Substitutions in a nanobody against CutA1

The binder covered a largely acidic surface of CutA1, the divalent ion tolerance protein. On one side were strands bearing aromatic rings and a run of glutamates, and on the other were helical segments and a loop with accessible backbone groups. All structures and effects on binding described here were computed, with none measured experimentally.

Target sequence: MVLPEFAVVFCTAPAGEAEALARALVDARLAACVNVVDVHSCFRWKGTVENEAERLLVAKTQHRLLEPLIERIRELHSYETPEIIALPIVGGYAPYLDWVREETA

Starting nanobody: QLQLVETGGGLVKPGGSLRLSCVVSGFNLTDYVMAWVRQAPGKELEWVSSILVRKNLSFYEDSVKGRFTISTDNAKNTLYLQMSSLKPEDTAVYYCARREIDYRHFDYWGQGTQVTVSS

In the starting model, the binder's CDR3 lay across target strand residues F43, W45, E50, E52 and E54 and reached the loop from S78 to T81. CDR2 met the same loop along with target helix residues E17 and L76, while framework W47 rested on target G16. Each mutant carried one substitution and was compared with the reference, the best design up to that point.

1. D102T changed a CDR3 aspartate that lay against target W45, Y79 and T81 and hydrogen-bonded to the backbone of E80 and T81. With threonine in place, the binder was predicted to underperform the reference. No reliable pose emerged, but a branched, neutral side chain probably could not reproduce the carboxylate's hold on the loop backbone.

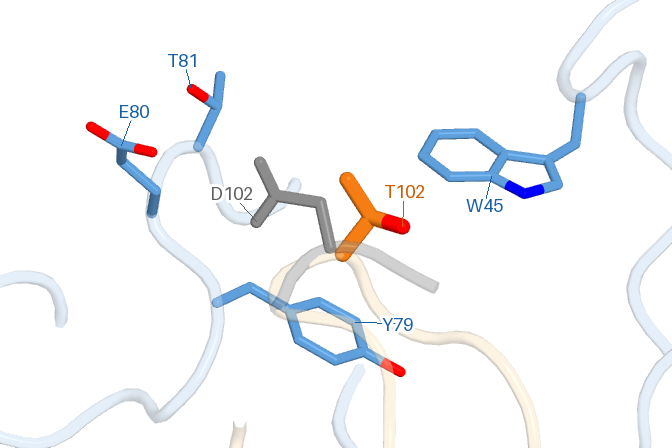
D102T beside target W45, Y79, E80 and T81, with the old side chain in gray, the new one in orange and target residues in blue. Dashes in these pictures mark polar contacts in a single prediction; some don't hold up in repeat predictions, and the text doesn't count them.

2. R104Y replaced a CDR3 arginine that contacted target F43, E52 and Y79 and formed a salt bridge with E54. In this mutant, modelled recognition of the target was poorer than in the reference. The complex could not be placed with confidence. A broad, rigid ring may have been hard to accommodate against these strands.

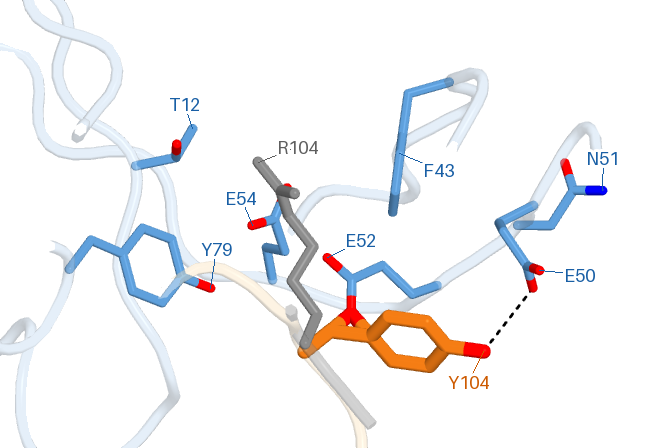
R104Y with target residues including F43, E52, E54 and Y79.

3. D102Y put an aromatic ring in place of the CDR3 aspartate that held the backbone of target E80 and T81. The mutant's computed binding fell short of the reference. Its pose was uncertain, though tyrosine was likely too large for the space by target W45 and Y79 and unable to make the same hydrogen bonds.

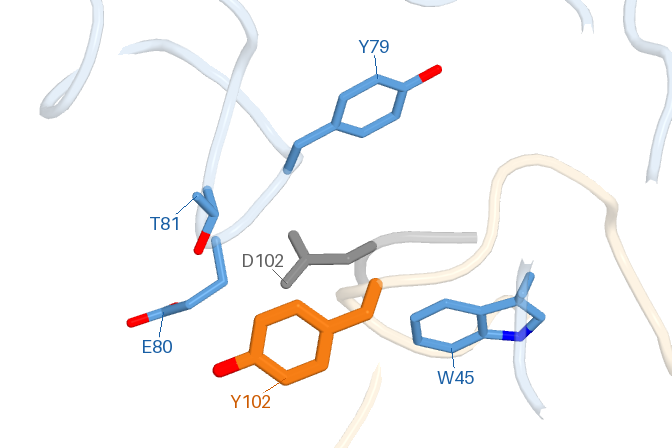
D102Y among target W45, Y79, E80 and T81.

4. H105P altered a CDR3 histidine that touched target E52 and hydrogen-bonded to it. With proline there, the prediction was that the binder plausibly bound less well. There was no dependable structure to inspect, so either the loss of the histidine's contact or a constraint on the CDR3 backbone could have been responsible.

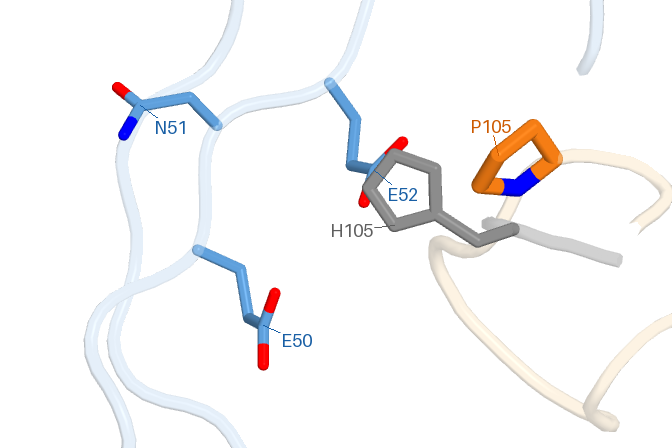
H105P near target E50, N51 and E52.

5. Y103L exchanged a CDR3 tyrosine that lay on target W45 and E50 and hydrogen-bonded to the latter. The model expected binding to hold about level, and the reference stayed. Leucine settled against target F43 and W45. Elsewhere, binder D62 gained a salt bridge to target R23, while binder R104 and the H105 backbone gained hydrogen bonds to target Y79 and E52, respectively. These additions may have offset the lost bond to E50.

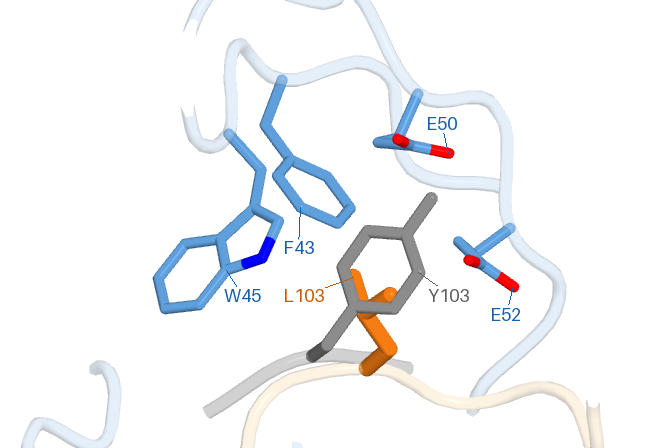
Y103L with target F43, W45, E50 and E52.

6. Y103H gave the same position, over target W45 and E50, a smaller ring. With histidine in place, the binder was predicted to outbind the reference, and the substitution was carried forward. Histidine kept both contacts and the hydrogen bond to E50. Framework D62 paired with target R23 but also approached the like-charged target E19. The compact polar ring may have suited this acidic edge, although such similar local contacts did not really explain the gain.

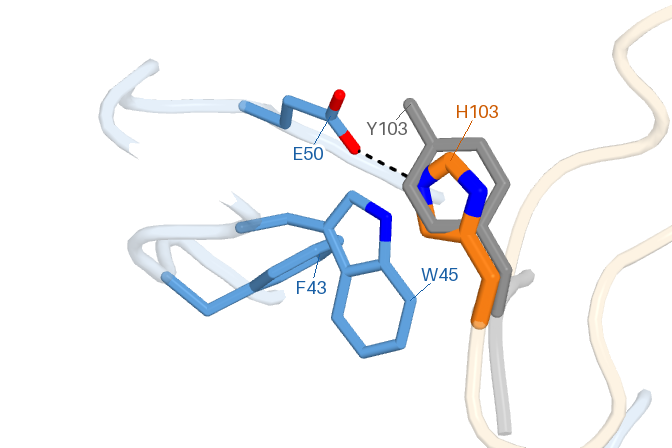
Y103H beside target F43, W45 and E50.

7. E100W replaced a CDR3 glutamate that leaned on target W45 and formed a salt bridge with K46. Predicted recognition was far poorer than in the reference. No trustworthy pose was obtained. Tryptophan removed the partner for one of the few positive charges on this surface and probably crowded target W45 as well.

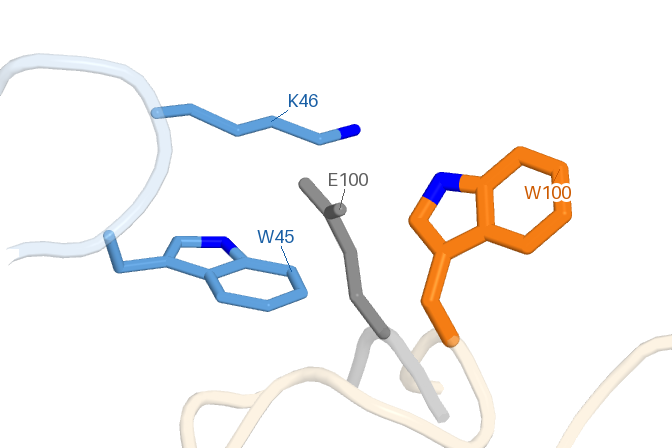
E100W next to target W45 and K46.

8. F59S removed a CDR2 ring that rested against target E17, L76 and S78. This mutant's modelled binding was weaker than that of the reference. Its placement remained unresolved, but a small polar serine presumably supplied too little nonpolar surface where the target's helices met the loop.

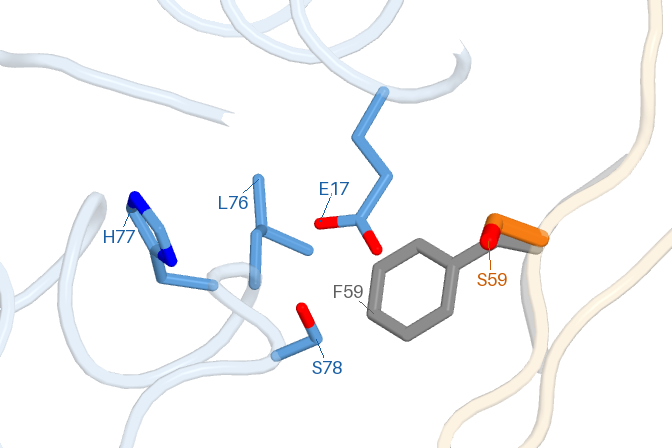
F59S with target E17, L76, H77 and S78.

9. R104P substituted the CDR3 arginine that spanned target F43, E52 and Y79 and paired with E54. By the prediction, the binder plausibly bound better, and it became the reference. Proline sat against target E52 and E54, and binder H103 gained contact with E52. Binder D62 no longer lay close to target E19, while D102 lost a hydrogen bond to target T81. The salt bridge was evidently dispensable, perhaps because a compact proline fitted the strands and stiffened CDR3 in a useful shape.

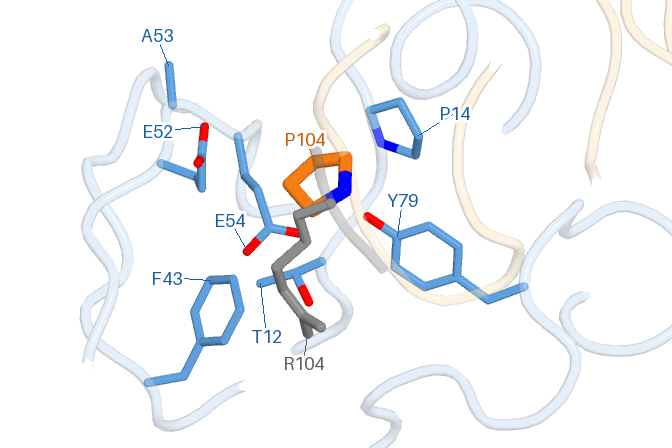
R104P with target residues including P14, F43, E52, E54 and Y79.

10. L52N changed a CDR2 leucine that only grazed target S78. The model expected binding to rise, and the substitution was kept. Asparagine hydrogen-bonded to the S78 backbone, although framework D62 again came near target E19. The likely benefit was that a polar group of similar size engaged a backbone that leucine could not bond to.

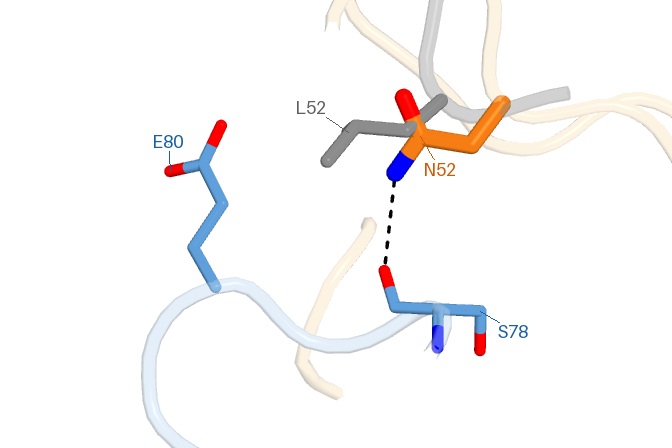
L52N near target S78 and E80.

11. F59L trimmed the CDR2 phenylalanine, which by then contacted target E17 and S78. With leucine in place, the binder appeared in the model to outbind the reference, which it replaced. Leucine retained only the E17 contact, but binder W47 now touched E17 too, binder S50 hydrogen-bonded to it, and binder K55 met target E80. A smaller side chain that was still hydrophobic may have let its neighbors close in.

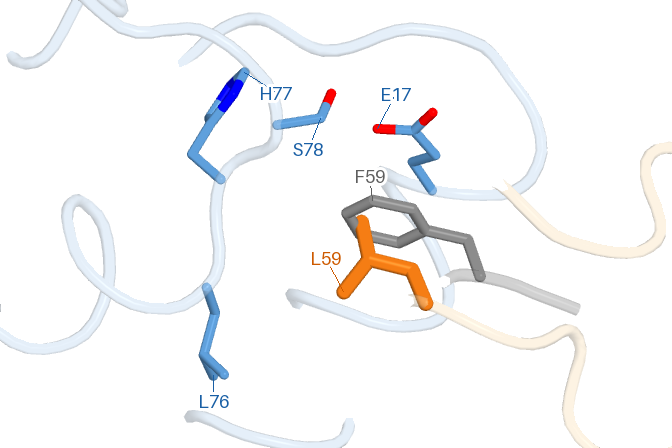
F59L beside target E17, L76, H77 and S78.

12. D102L replaced the CDR3 aspartate nestled among target W45, Y79, E80 and T81, where it bonded to the loop backbone. Computed recognition was far poorer than in the reference. No convincing pose was found. Leucine resembles aspartate in outline but has no side-chain hydrogen-bond acceptor, which suggested that this site depended on polar chemistry as well as fit.

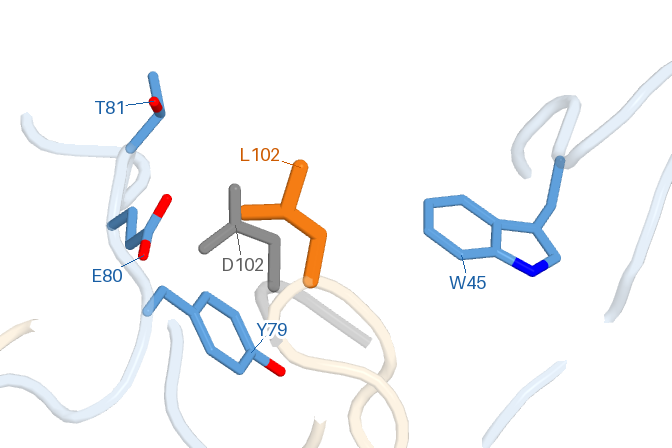
D102L among target W45, Y79, E80 and T81.

13. K55H altered a CDR2 lysine that lay along target E80 and hydrogen-bonded to the backbone of R74, H77 and Y79. The mutant's predicted binding trailed the reference. Histidine kept the bonds to R74 and H77 but lost the Y79 bond and the E80 contact. Lysine's flexible, charged tip was probably better at reaching the carbonyls clustered at the end of the helix.

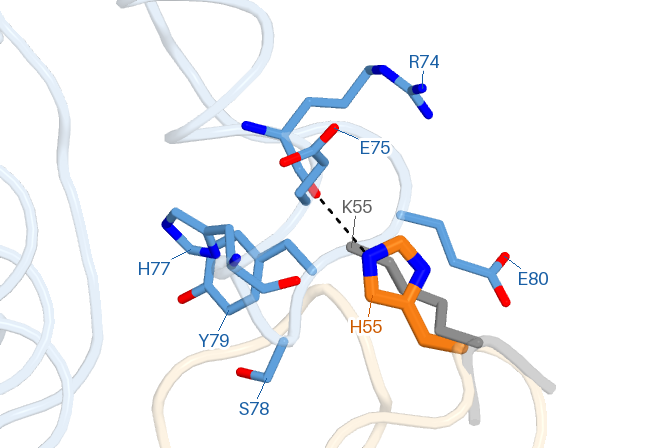
K55H with target residues including R74, H77, Y79 and E80.

14. L57A shortened a CDR2 leucine that rested on target L76. On the model's evidence the binder plausibly bound about as well, and leucine was retained. Alanine only skimmed target E75, L76 and H77, while binder V33 picked up a contact with target S78. Either the leucine contributed little or the new contact made up for it.

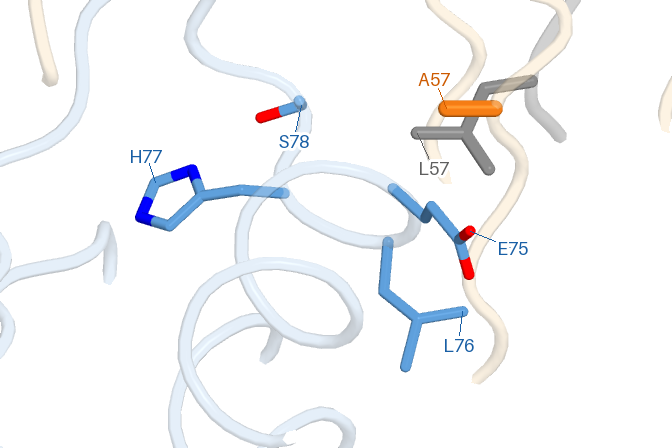
L57A near target E75, L76, H77 and S78.

15. H103D exchanged the CDR3 histidine that touched target F43, W45 and E52 and hydrogen-bonded to E50. The model expected binding to fall. Aspartate gave up the aromatic contacts and put a negative charge beside E50 and E52, making repulsion a likely cause. Binder E100 also lost a hydrogen bond to target W45, and a new contact between binder P104 and target P14 apparently did not compensate.

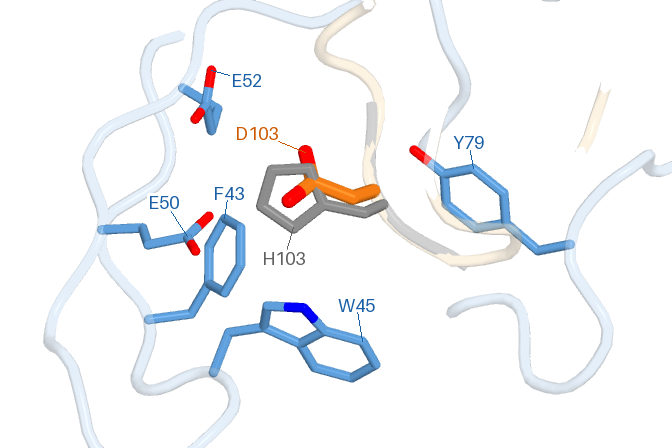
H103D with target F43, W45, E50, E52 and Y79.

16. R99K changed a CDR3 arginine that formed a salt bridge with target E17, hydrogen-bonded to S78 and lay against Y79. With lysine in place, the binder was predicted to underperform the reference. Lysine made only glancing contact with these residues and target P14. Charge alone seemed insufficient, with arginine's reach and broad guanidinium group probably needed to span helix and loop.

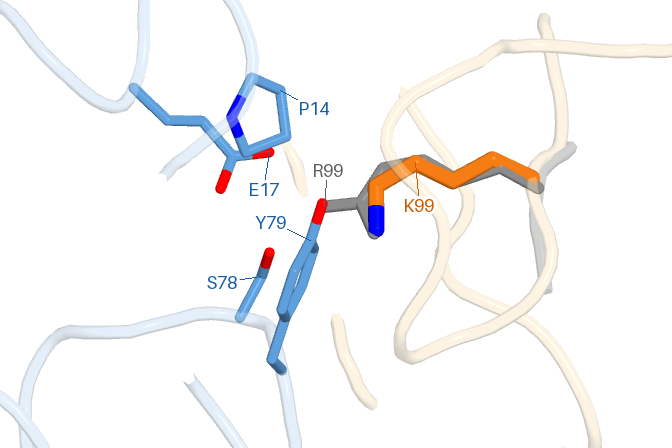
R99K among target P14, E17, S78 and Y79.

17. L59Y placed a phenol ring at the CDR2 position where leucine touched target E17. Modelled recognition was poorer than in the reference. Tyrosine contacted target E17 and S78 and bonded to the backbone of L76 and S78. However, binder W47 and S50 lost their interactions with E17, and binder K55 came off target E80. Those were the contacts that had arrived with leucine, so a large ring here probably held its neighbors away.

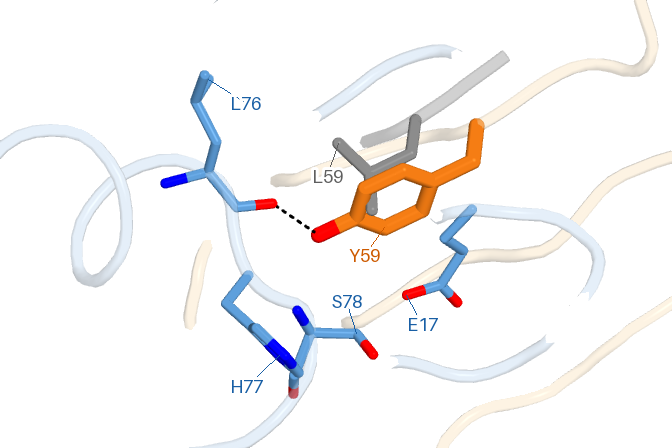
L59Y beside target E17, L76, H77 and S78.

18. R54H replaced a CDR2 arginine that formed a salt bridge with target E80. The mutant's computed binding roughly paralleled the reference, which was left unchanged. Histidine scarcely reached E80, implying that the ion pair added little, as is common when water competes for both charges.

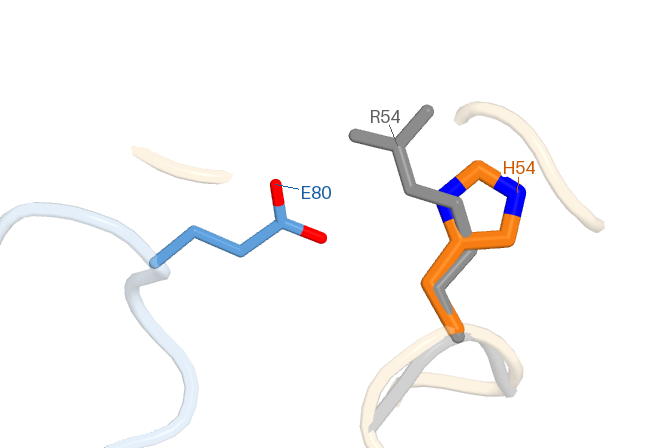
R54H next to target E80.

19. H103Y restored the original CDR3 tyrosine where histidine contacted target F43, W45 and E52 and bonded to E50. The prediction was that the binder plausibly bound about the same, so histidine stayed. Tyrosine kept those interactions and added a hydrogen bond to E52. Histidine's earlier advantage may have depended on surrounding residues that had since changed, but the contacts did not settle this.

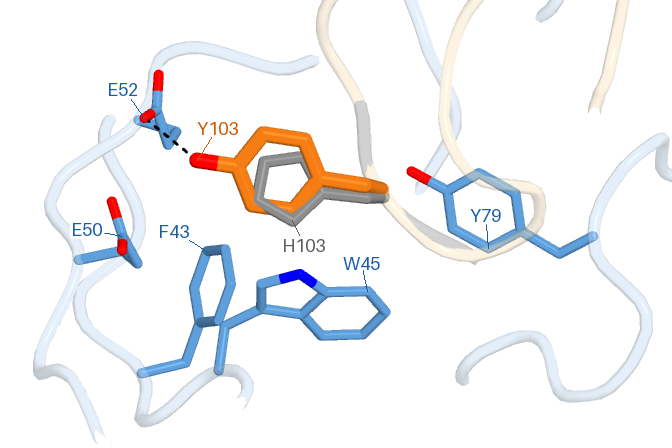
H103Y with target F43, W45, E50, E52 and Y79.

The best design overall was the reference established by mutant 11, carrying L52N+F59L+Y103H+R104P. It was predicted to bind far better than the starting nanobody, and its interface was modelled with confidence.

Final sequence: QLQLVETGGGLVKPGGSLRLSCVVSGFNLTDYVMAWVRQAPGKELEWVSSINVRKNLSLYEDSVKGRFTISTDNAKNTLYLQMSSLKPEDTAVYYCARREIDHPHFDYWGQGTQVTVSS

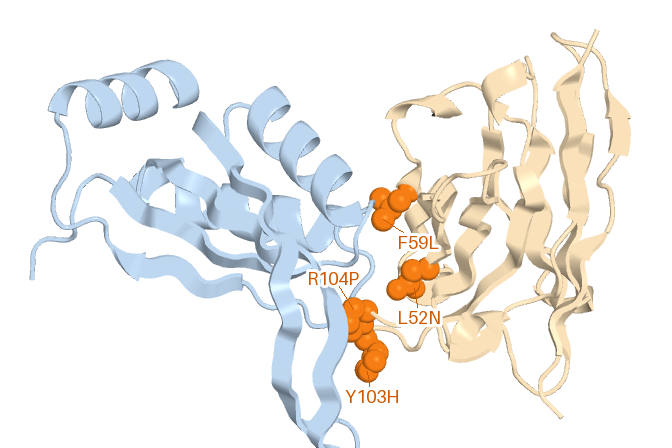
The whole final complex, with the target in pale blue, the binder in pale orange and the side chains that differ from the start as orange spheres.

Taken together, the predictions favored a binder that held the target's H77 to T81 loop through well-placed polar groups, many directed at its backbone. On the binder, that meant aspartate at 102, asparagine at 52 and lysine at 55, with arginine at 99 linking the loop to target E17 and glutamate at 100 pairing with target K46. The largest predicted losses came from putting hydrophobic residues in place of the acids at 100 and 102.

Over the target's strands, the models preferred histidine at binder position 103, with tyrosine comparable in the final background, and disfavored an acid beside target E50 and E52. Proline was the best residue tried at binder position 104, where tyrosine did poorly, yet next door at 105 proline was worse than histidine. Binder position 59 called for a medium-sized hydrophobic side chain, with leucine ahead of both aromatic rings and serine, while 54 and 57 tolerated the smaller residues tried. Individual bonds were an unreliable guide, since the salt bridges from binder positions 54 and 104 could be spared and the extra hydrogen bonds from tyrosine at 59 came with weaker predicted binding. The predictions favored side chains that fitted their own site while leaving their neighbors in contact with the target.